The target is the CRISPR-associated endonuclease Cas2 from Nitrosopumilus sp.: MGQVSFFEINLSYKDINQILDDLYSNIEKTNNNKIKNIYKILDTSKDAISSSLSPSSLSQSSLSQSSPPKTSTKIKLRHDQWIKIIECCQSNEYITELLESKINFLKKYKQKAIN

The starting design is a minibinder of 94 residues: GLEGLLEELEALARRTGDRRVLEAISHVAIFVKRAREAKDNKRAIFRLNLAIDEVRDAIRDLRREGSRDARRMIRILERIIRELERLIRELERN

The predicted pose of the binder on its target:
Amino acid sequence: MGQVSFFEINLSYKDINQILDDLYSNIEKTNNNKIKNIYKILDTSKDAISSSLSPSSLSQSSLSQSSPPKTSTKIKLRHDQWIKIIECCQSNEYITELLESKINFLKKYKQKAIN
Amino acid sequence: GLEGLLEELEALARRTGDRRVLEAISHVAIFVKRAREAKDNKRAIFRLNLAIDEVRDAIRDLRREGSRDARRMIRILERIIRELERLIRELERN
């Protein structure tokens, strides 16, 4: 096992849903547990999961703070997990270009100290 | 139903401070919600099976604890599995 590198990428819920579709197709063919674990992380990231579990809990926040609803979230995964996602999404040019661009930017940012 | 079982389990897990069971409850609720929103039955079934996997992992861990509270939580978790399996069978008939 090489070194563990994490990349945190902000993804819209729409983009996450496209990634999930491609991961699902791969899992259906391969039954790969590593890809299934990535799927679980992405599928649970769109909601606040560490607090109350009542999704039907009363939305009568009697004075709702007018904060905008979230449409994106930060996803933290290992570099090798991001590569797995890109491999699964190869037929989705939009997603692969998006992820490769964000990963390449993060690599450059971390590599600033190279001389 | 399933929501009632999850609420019963949550109350017990909060009383005993079992954070891992609370996390499993949260994931099951999310996967069930996603299954209801799924665009087709095979994706719904996939998510329900993910929920079952979470419950089975929780049962395995609780069996290692062996406490009276763990046994109570296991019984509720086993009923949750039966409900999830029933939902899967209903979707498979379509």
């Amino acid at each position: 096992m090489g070194q563990v590198s994490f990349f945190e990428i902000n993804l819209s819920y729409k983009d996450i849903n496209q990634i999930l579709d491609d991961l699902y197709s791969n899992i259906e063919k391969t039954n790969n547990n590593k890809i299934k674990n990535i799927y679980k992380i992405l599928d649970t990231s769109k909601d606040a999961i560490s607090s109350s579990l009542s999704p039907s809990s009363l939305s009568q926040s009697s004075l709702s703070q007018s904060s905008p609803p979230k449409t994106s979230t930060k996803i933290k995964l290992r570099h090798d997990q991001w590569i797995k996602i890109i491999e699964c999404c190869q037929s989705n040019e939009y997603i692969t270009e998006l992820l490769e661009s964000k990963i390449n930017f993060l690599k450059k940012y971390k590599q600033k100290a190279i001389n | 139903g399933l929501e009632g079982l999850l609420e019963e389990l949550e109350a017990l897990a909060r009383r005993t401070g079992d954070r891992r069971v609370l996390e499993a409850i949260s994931h099951v609720a999310i996967f069930v919600k996603r299954a209801r929103e799924a665009k087709d039955n095979k994706r719904a079934i996939f998510r329900l099976n993910l929920a079952i996997d979470e419950v089975r992992d929780a049962i395995r861990d609780l069996r290692r604890e062996g406490s009276r509270d763990a046994r109570r939580m296991i019984r509720i978790l086993e009923r949750i599995i039966r409900e999830l399996e029933r939902l899967i069978r209903e979707l498979e008939r379509n």

The site includes the target's helical residues L20, D21, Y24, I27, E28, K36, Y39, K40, D43, T44 and K46, along with loop residues D47, L53 and S54. The binder faces it mainly with helices 2 and 3. All structures here are predicted, and every verdict on binding is computed from them, not measured. Each design is compared with the baseline, the best design so far, beginning with the starting sequence. Changes always refer to the binder.

Q: In plain terms, does K39E help or harm predicted binding?

A: Neither, really. K39, in a binder loop, forms a salt bridge with the target's D21, while glutamate finds no lasting partner. That bridge appears dispensable, and the baseline keeps lysine.

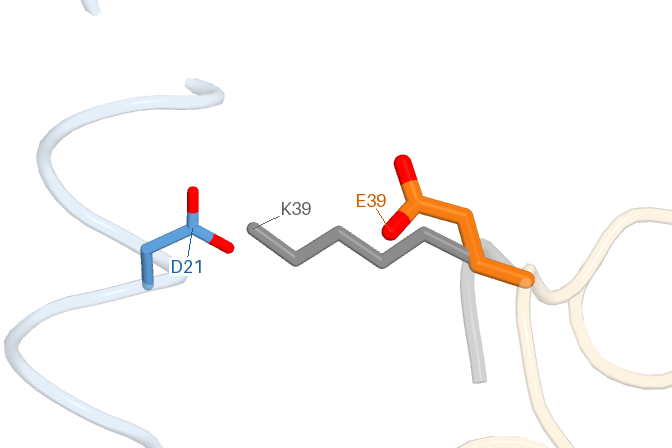
K39E beside target D21, with the old side chain in gray, the new one in orange and the target's residues in blue. The close-ups each come from a single predicted structure, whose polar contacts are dashed; the description keeps to bonds found in a majority of the models.

Q: Could F31K boost the binder's affinity for the target?

A: No, it is predicted to reduce binding sharply. F31 on helix 2 rests against the target's K40, D43 and T44, and with lysine there the binder cannot be placed reliably. A positive charge near target K40 is probably a poor substitute for a nonpolar ring. The change is dropped.

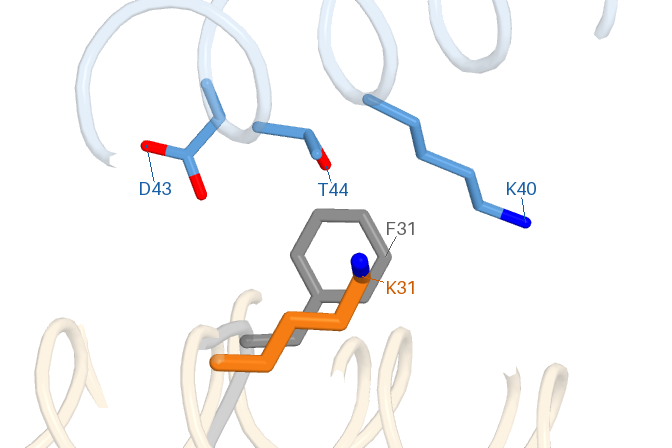
F31K with target residues K40, D43 and T44.

Q: Does F46M make this binder stickier to the target?

A: No, much less sticky in the prediction. F46 on helix 3 nestles against the target's Y24, I27 and Y39, and the methionine design has no dependable binding position. Methionine is hydrophobic too, so this tyrosine-rich patch may need the broad, rigid face of a ring. F46 stays.

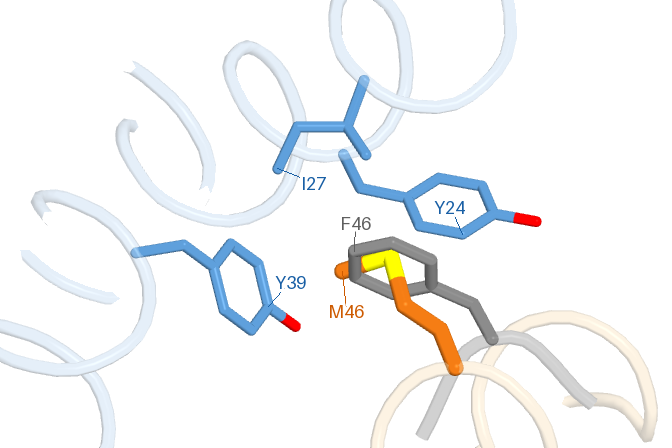
F46M with target residues Y24, I27 and Y39.

Q: In what direction, if any, would R43M move binding?

A: Predicted binding stays put. R43 on helix 3 pairs with target D21 and lies against target Y24, and methionine keeps only the latter contact. The binder shifts, bringing its E10 and I25 against target P55 and its I30 against target S50. Meanwhile its K33 loses target D47, and its R47 loses target Y39 and D43. These gains and losses may cancel, and the baseline is unchanged.

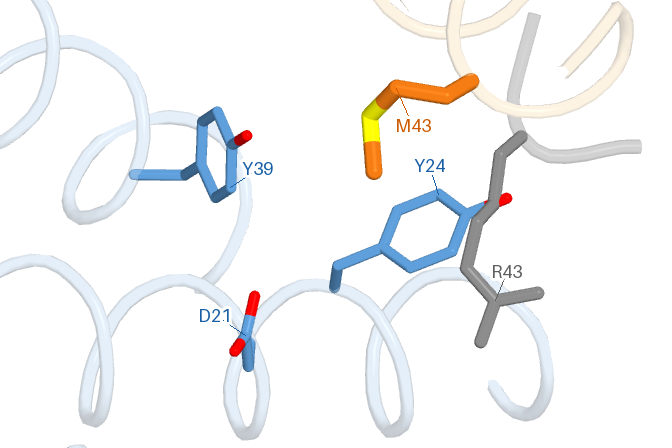
R43M with target residues D21, Y24 and Y39.

Q: Does F31S help or harm binding?

A: It harms predicted binding severely. With serine replacing the ring that meets the target's K40, D43 and T44, no convincing complex forms. A small polar residue fares as badly as lysine, suggesting that lost nonpolar packing matters even without an added charge. Serine is not kept.

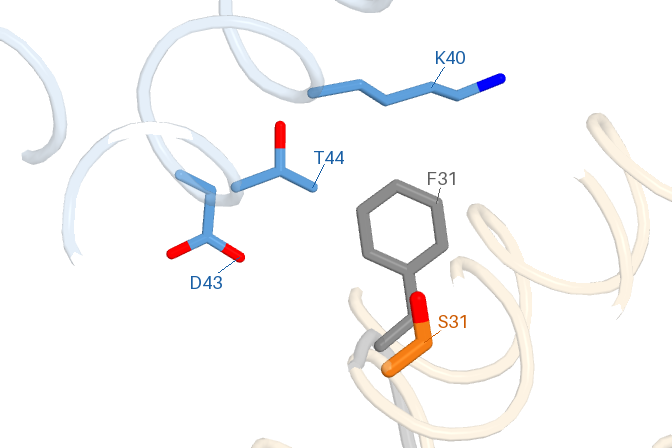
F31S with target residues K40, D43 and T44.

Q: Could E23D/S26R strengthen the binder's hold on the target?

A: Yes, the pair is expected to boost binding. Both sit on helix 2, where position 23 has no persistent target contact before or after. S26 only grazes target L53, whereas the longer arginine rests against target S50. The binder's R34 also gains a hydrogen bond to the backbone of target D43, though it and the binder's K33 lose their bridges to target D47. Extra reach toward the loop may help, but neither change is tested alone. Both enter the baseline.

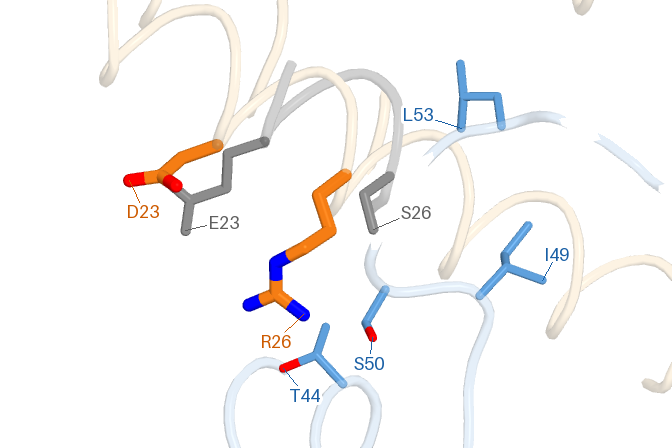
E23D/S26R with target residues T44, I49, S50 and L53.

Q: Does E10A make the binder stickier?

A: No, it is modelled as about equally sticky. E10 on helix 1 just brushes target L53, and alanine makes no stable contact, while the binder's F31 picks up packing against target D43. Position 10 seems peripheral, and E10 remains.

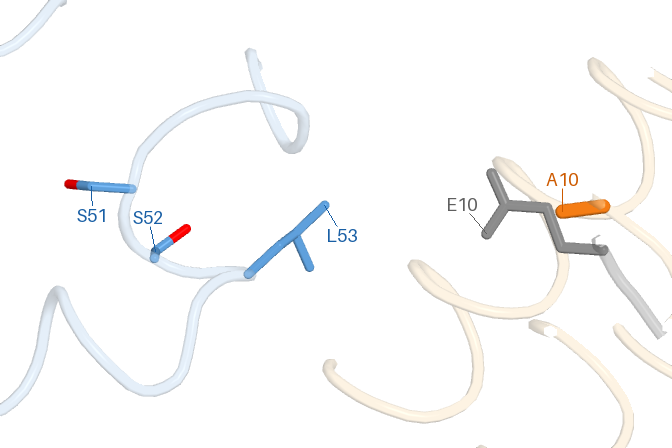
E10A with target residues S51, S52 and L53.

Q: Which way, if any, would D53Y move binding?

A: Downward, by prediction. The binder's D53 on helix 3 makes only glancing contact with target K40, and tyrosine establishes no steady contact. The contacts explain little here, although an acid near that lysine could offer some attraction at a distance. D53 is retained.

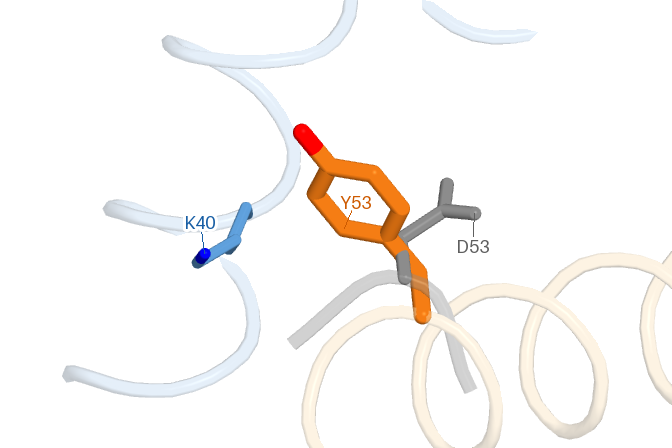
D53Y beside target K40.

Q: Put plainly, is L50Q a help or a harm?

A: A harm to computed binding. L50 on helix 3 sits against the target's Y39 and K40, and glutamine holds only Y39. Elsewhere, binder R34 gains a bridge to target D47 and binder R47 packs against target Y39, while binder K39 loses target D21. A polar amide probably suits the hydrocarbon stem of target K40 less well than leucine does. L50 stays.

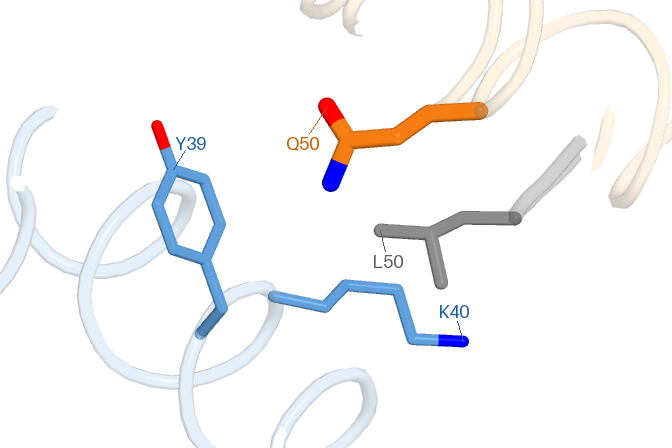
L50Q with target residues Y39 and K40.

Q: Could F46K raise affinity for the target?

A: No, it is predicted to reduce binding. The ring's contacts with the target's Y24, I27 and Y39 disappear, and the binder docks differently, with the new lysine touching and hydrogen-bonding to target S101. The move suggests that the original patch accommodates a charge poorly. The baseline stands.

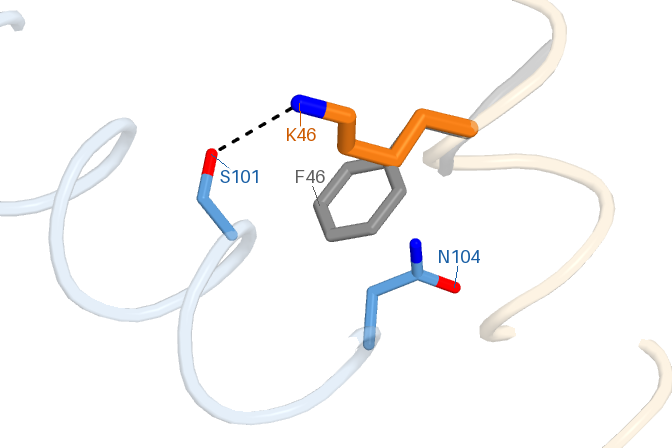
F46K with target residues S101 and N104, the old binder overlaid on the new pose.

Q: Does F31L make the binder cling more tightly?

A: Yes, it is predicted to be stickier. Leucine meets the target's K40 and T44, just as phenylalanine does in this baseline, so the contacts alone do not explain the gain. Given the lysine and serine results, the position seems to need nonpolar bulk, and leucine's shape may fit more comfortably. F31L joins E23D/S26R in the baseline.

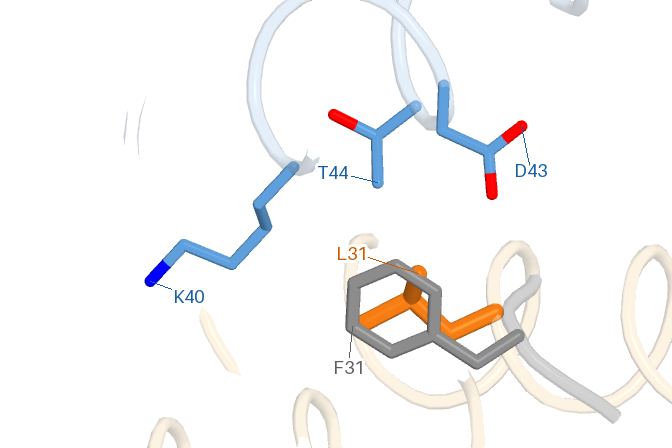
F31L with target residues K40, D43 and T44.

Q: In what direction, if any, does R43Q shift binding?

A: Predicted binding moves downward. Arginine and glutamine both lie against target Y24, leaving no obvious lost contact to blame. Since methionine is tolerated in the starting design, a longer nonpolar stretch may cover that ring better than glutamine can, though the baselines differ. R43 is kept.

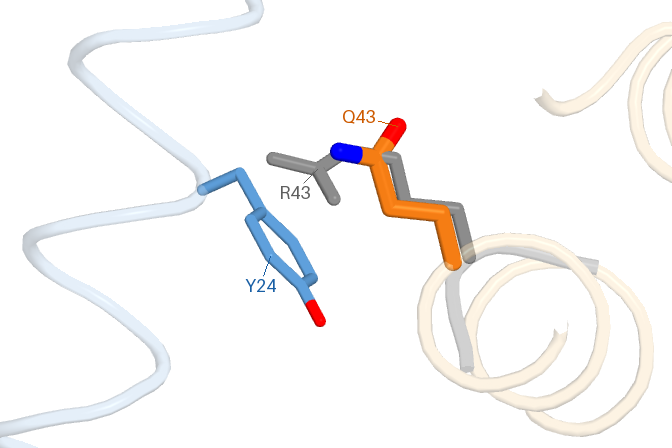
R43Q beside target Y24.

Q: Does F46V help the binder or harm it?

A: It greatly harms predicted binding. In this baseline F46 touches the target's Y24, I27, K36 and Y39, and valine leaves the binder without a trustworthy placement. Its short, branched side chain probably cannot span the patch. As with methionine, hydrophobicity alone seems insufficient, and the change is discarded.

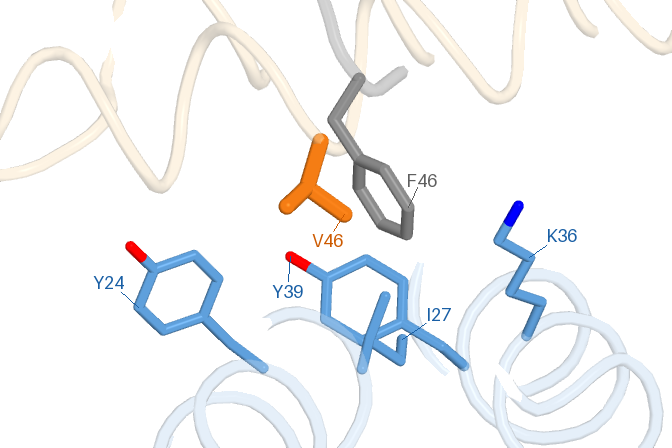
F46V with target residues Y24, I27, K36 and Y39.

Q: Could F46K boost affinity now that the baseline carries L31?

A: No, computed binding falls steeply. The ring's packing against the target's Y24, I27, K36 and Y39 is given up, and this time no credible alternative arrangement emerges. Lysine loses on both baselines, which supports the need for phenylalanine's shape and chemistry. F46 remains.

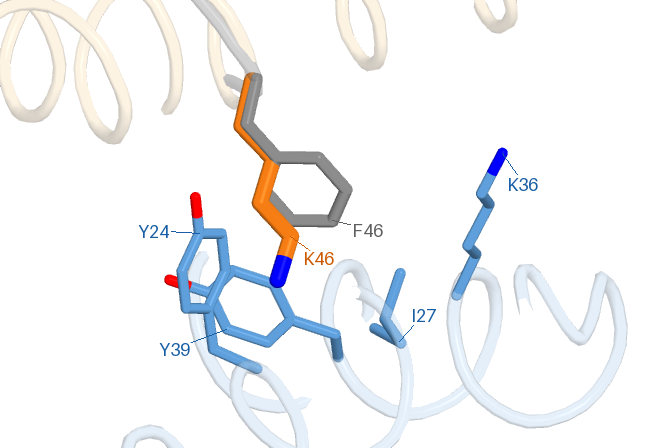
F46K overlaid on the earlier design's pose, with target residues Y24, I27, K36 and Y39.

Q: Does R14G/L31D make this binder stickier?

A: No, it is predicted to be far less sticky. R14 on helix 1 has no regular target contact, L31 lies against the target's K40 and T44, and the altered binder has no reliable docking position. Aspartate removes nonpolar surface and puts an acid near target D43, in line with the other polar losses at position 31. Glycine could also weaken helix 1, so the blame cannot be apportioned. Neither change is kept.

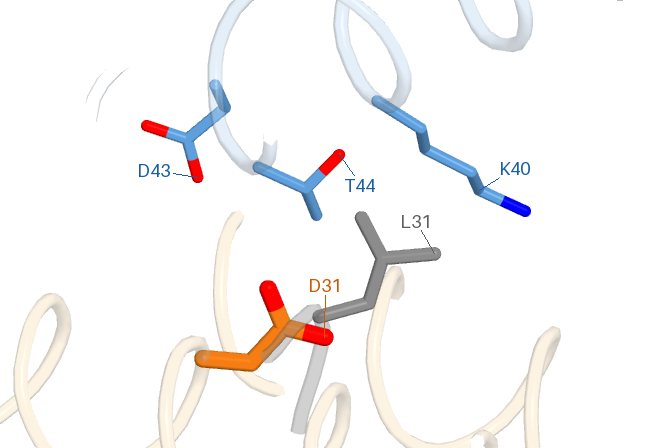
L31D with target residues K40, D43 and T44.

Q: Where, if anywhere, would R34H move binding?

A: Upward, in the prediction. R34 on helix 2 leans on the target's D43 and K46 and bridges to its D47, but also holds a positive charge close to that K46. Histidine keeps the packing, gives up the bridge and hydrogen-bonds to target D43. Being mostly neutral, it plausibly eases repulsion, although the binder's R47 now lies near target K46. R34H is carried forward.

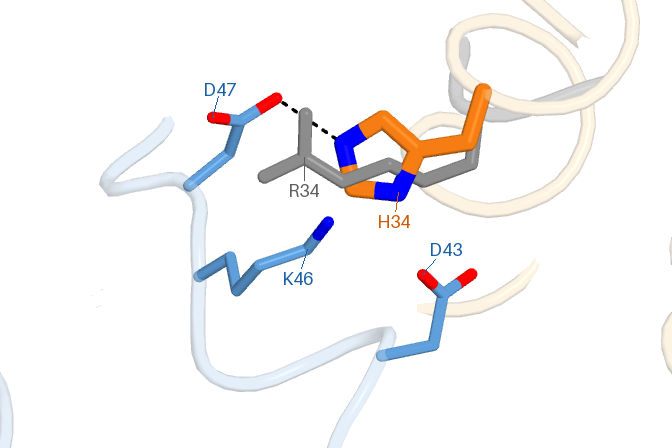
R34H with target residues D43, K46 and D47.

Q: Plainly, does K33E help or harm binding?

A: Neither, as modelled. K33 on helix 2 forms a salt bridge with target D47. Glutamate instead touches the target's A48 and L53 and hydrogen-bonds to its S50 and S52. The binder's R36 also bonds to target S52, and its E37 meets target I49. These contacts may merely offset the lost bridge, and the baseline keeps K33.

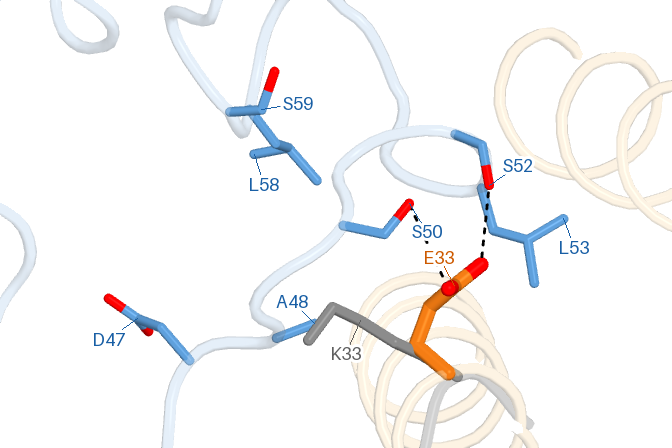
K33E with target residues D47, A48, S50, S52, L53, L58 and S59.

Q: Could R47K/L50S improve the binder's affinity?

A: No, the pair is expected to reduce binding. On helix 3, lysine preserves R47's hydrogen bond to target Y39 and bridge to target D43, without the close approach to target K46. Serine, however, gives up L50's packing against the target's Y39 and K40 and only skims the latter. The L50Q result makes serine the likelier cause, but the two changes are not separated. Both are dropped.

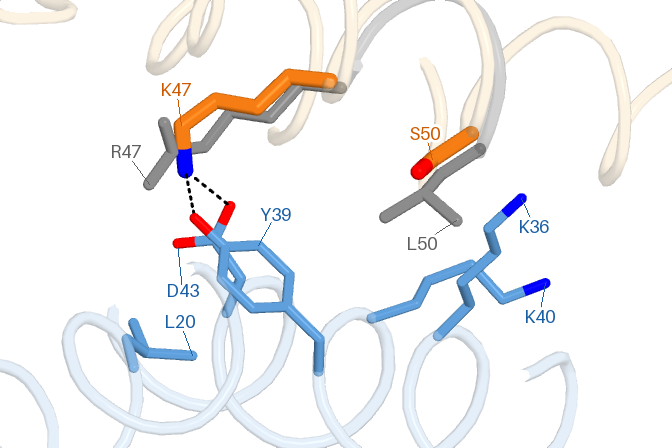
R47K/L50S with target residues L20, K36, Y39, K40 and D43.

The best design overall carries E23D/S26R/F31L/R34H and is predicted to bind far better than the start, with a confidently modelled interface: GLEGLLEELEALARRTGDRRVLDAIRHVAILVKHAREAKDNKRAIFRLNLAIDEVRDAIRDLRREGSRDARRMIRILERIIRELERLIRELERN

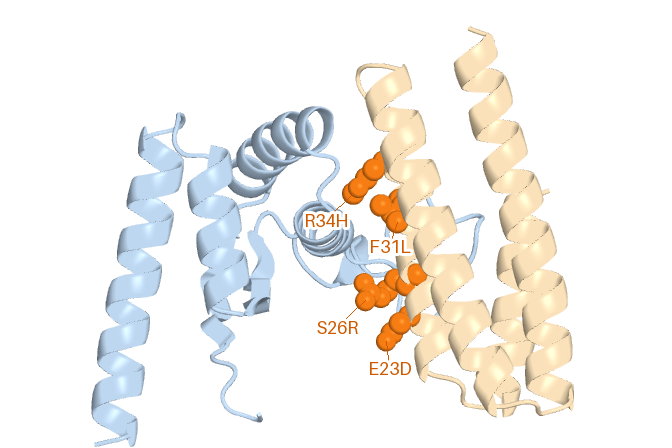
The final complex, with the target in pale blue, the binder in pale orange and the side chains changed by E23D/S26R/F31L/R34H as orange spheres.

Against this target, the predictions favor a binder built around three nonpolar positions. Phenylalanine at 46 covers the target's Y24, I27, K36 and Y39, leucine at 50 lies against its Y39 and K40, and leucine at 31, which does better than phenylalanine, meets its T44.

Around that core, they favor histidine at 34, hydrogen-bonded to target D43, a long side chain such as arginine at 43 against target Y24, and D23 with R26 as a pair. The binder's R47 links the target's Y39 and D43, and aspartate is preferred to tyrosine at binder position 53. The salt bridges from the binder's K33 and K39 appear optional, since either charge can be reversed with little predicted effect.

The predictions weigh most heavily against polar or charged residues at 31 and against replacing the ring at 46, even with methionine or valine. They also disfavor polar residues at 50 and glutamine at 43.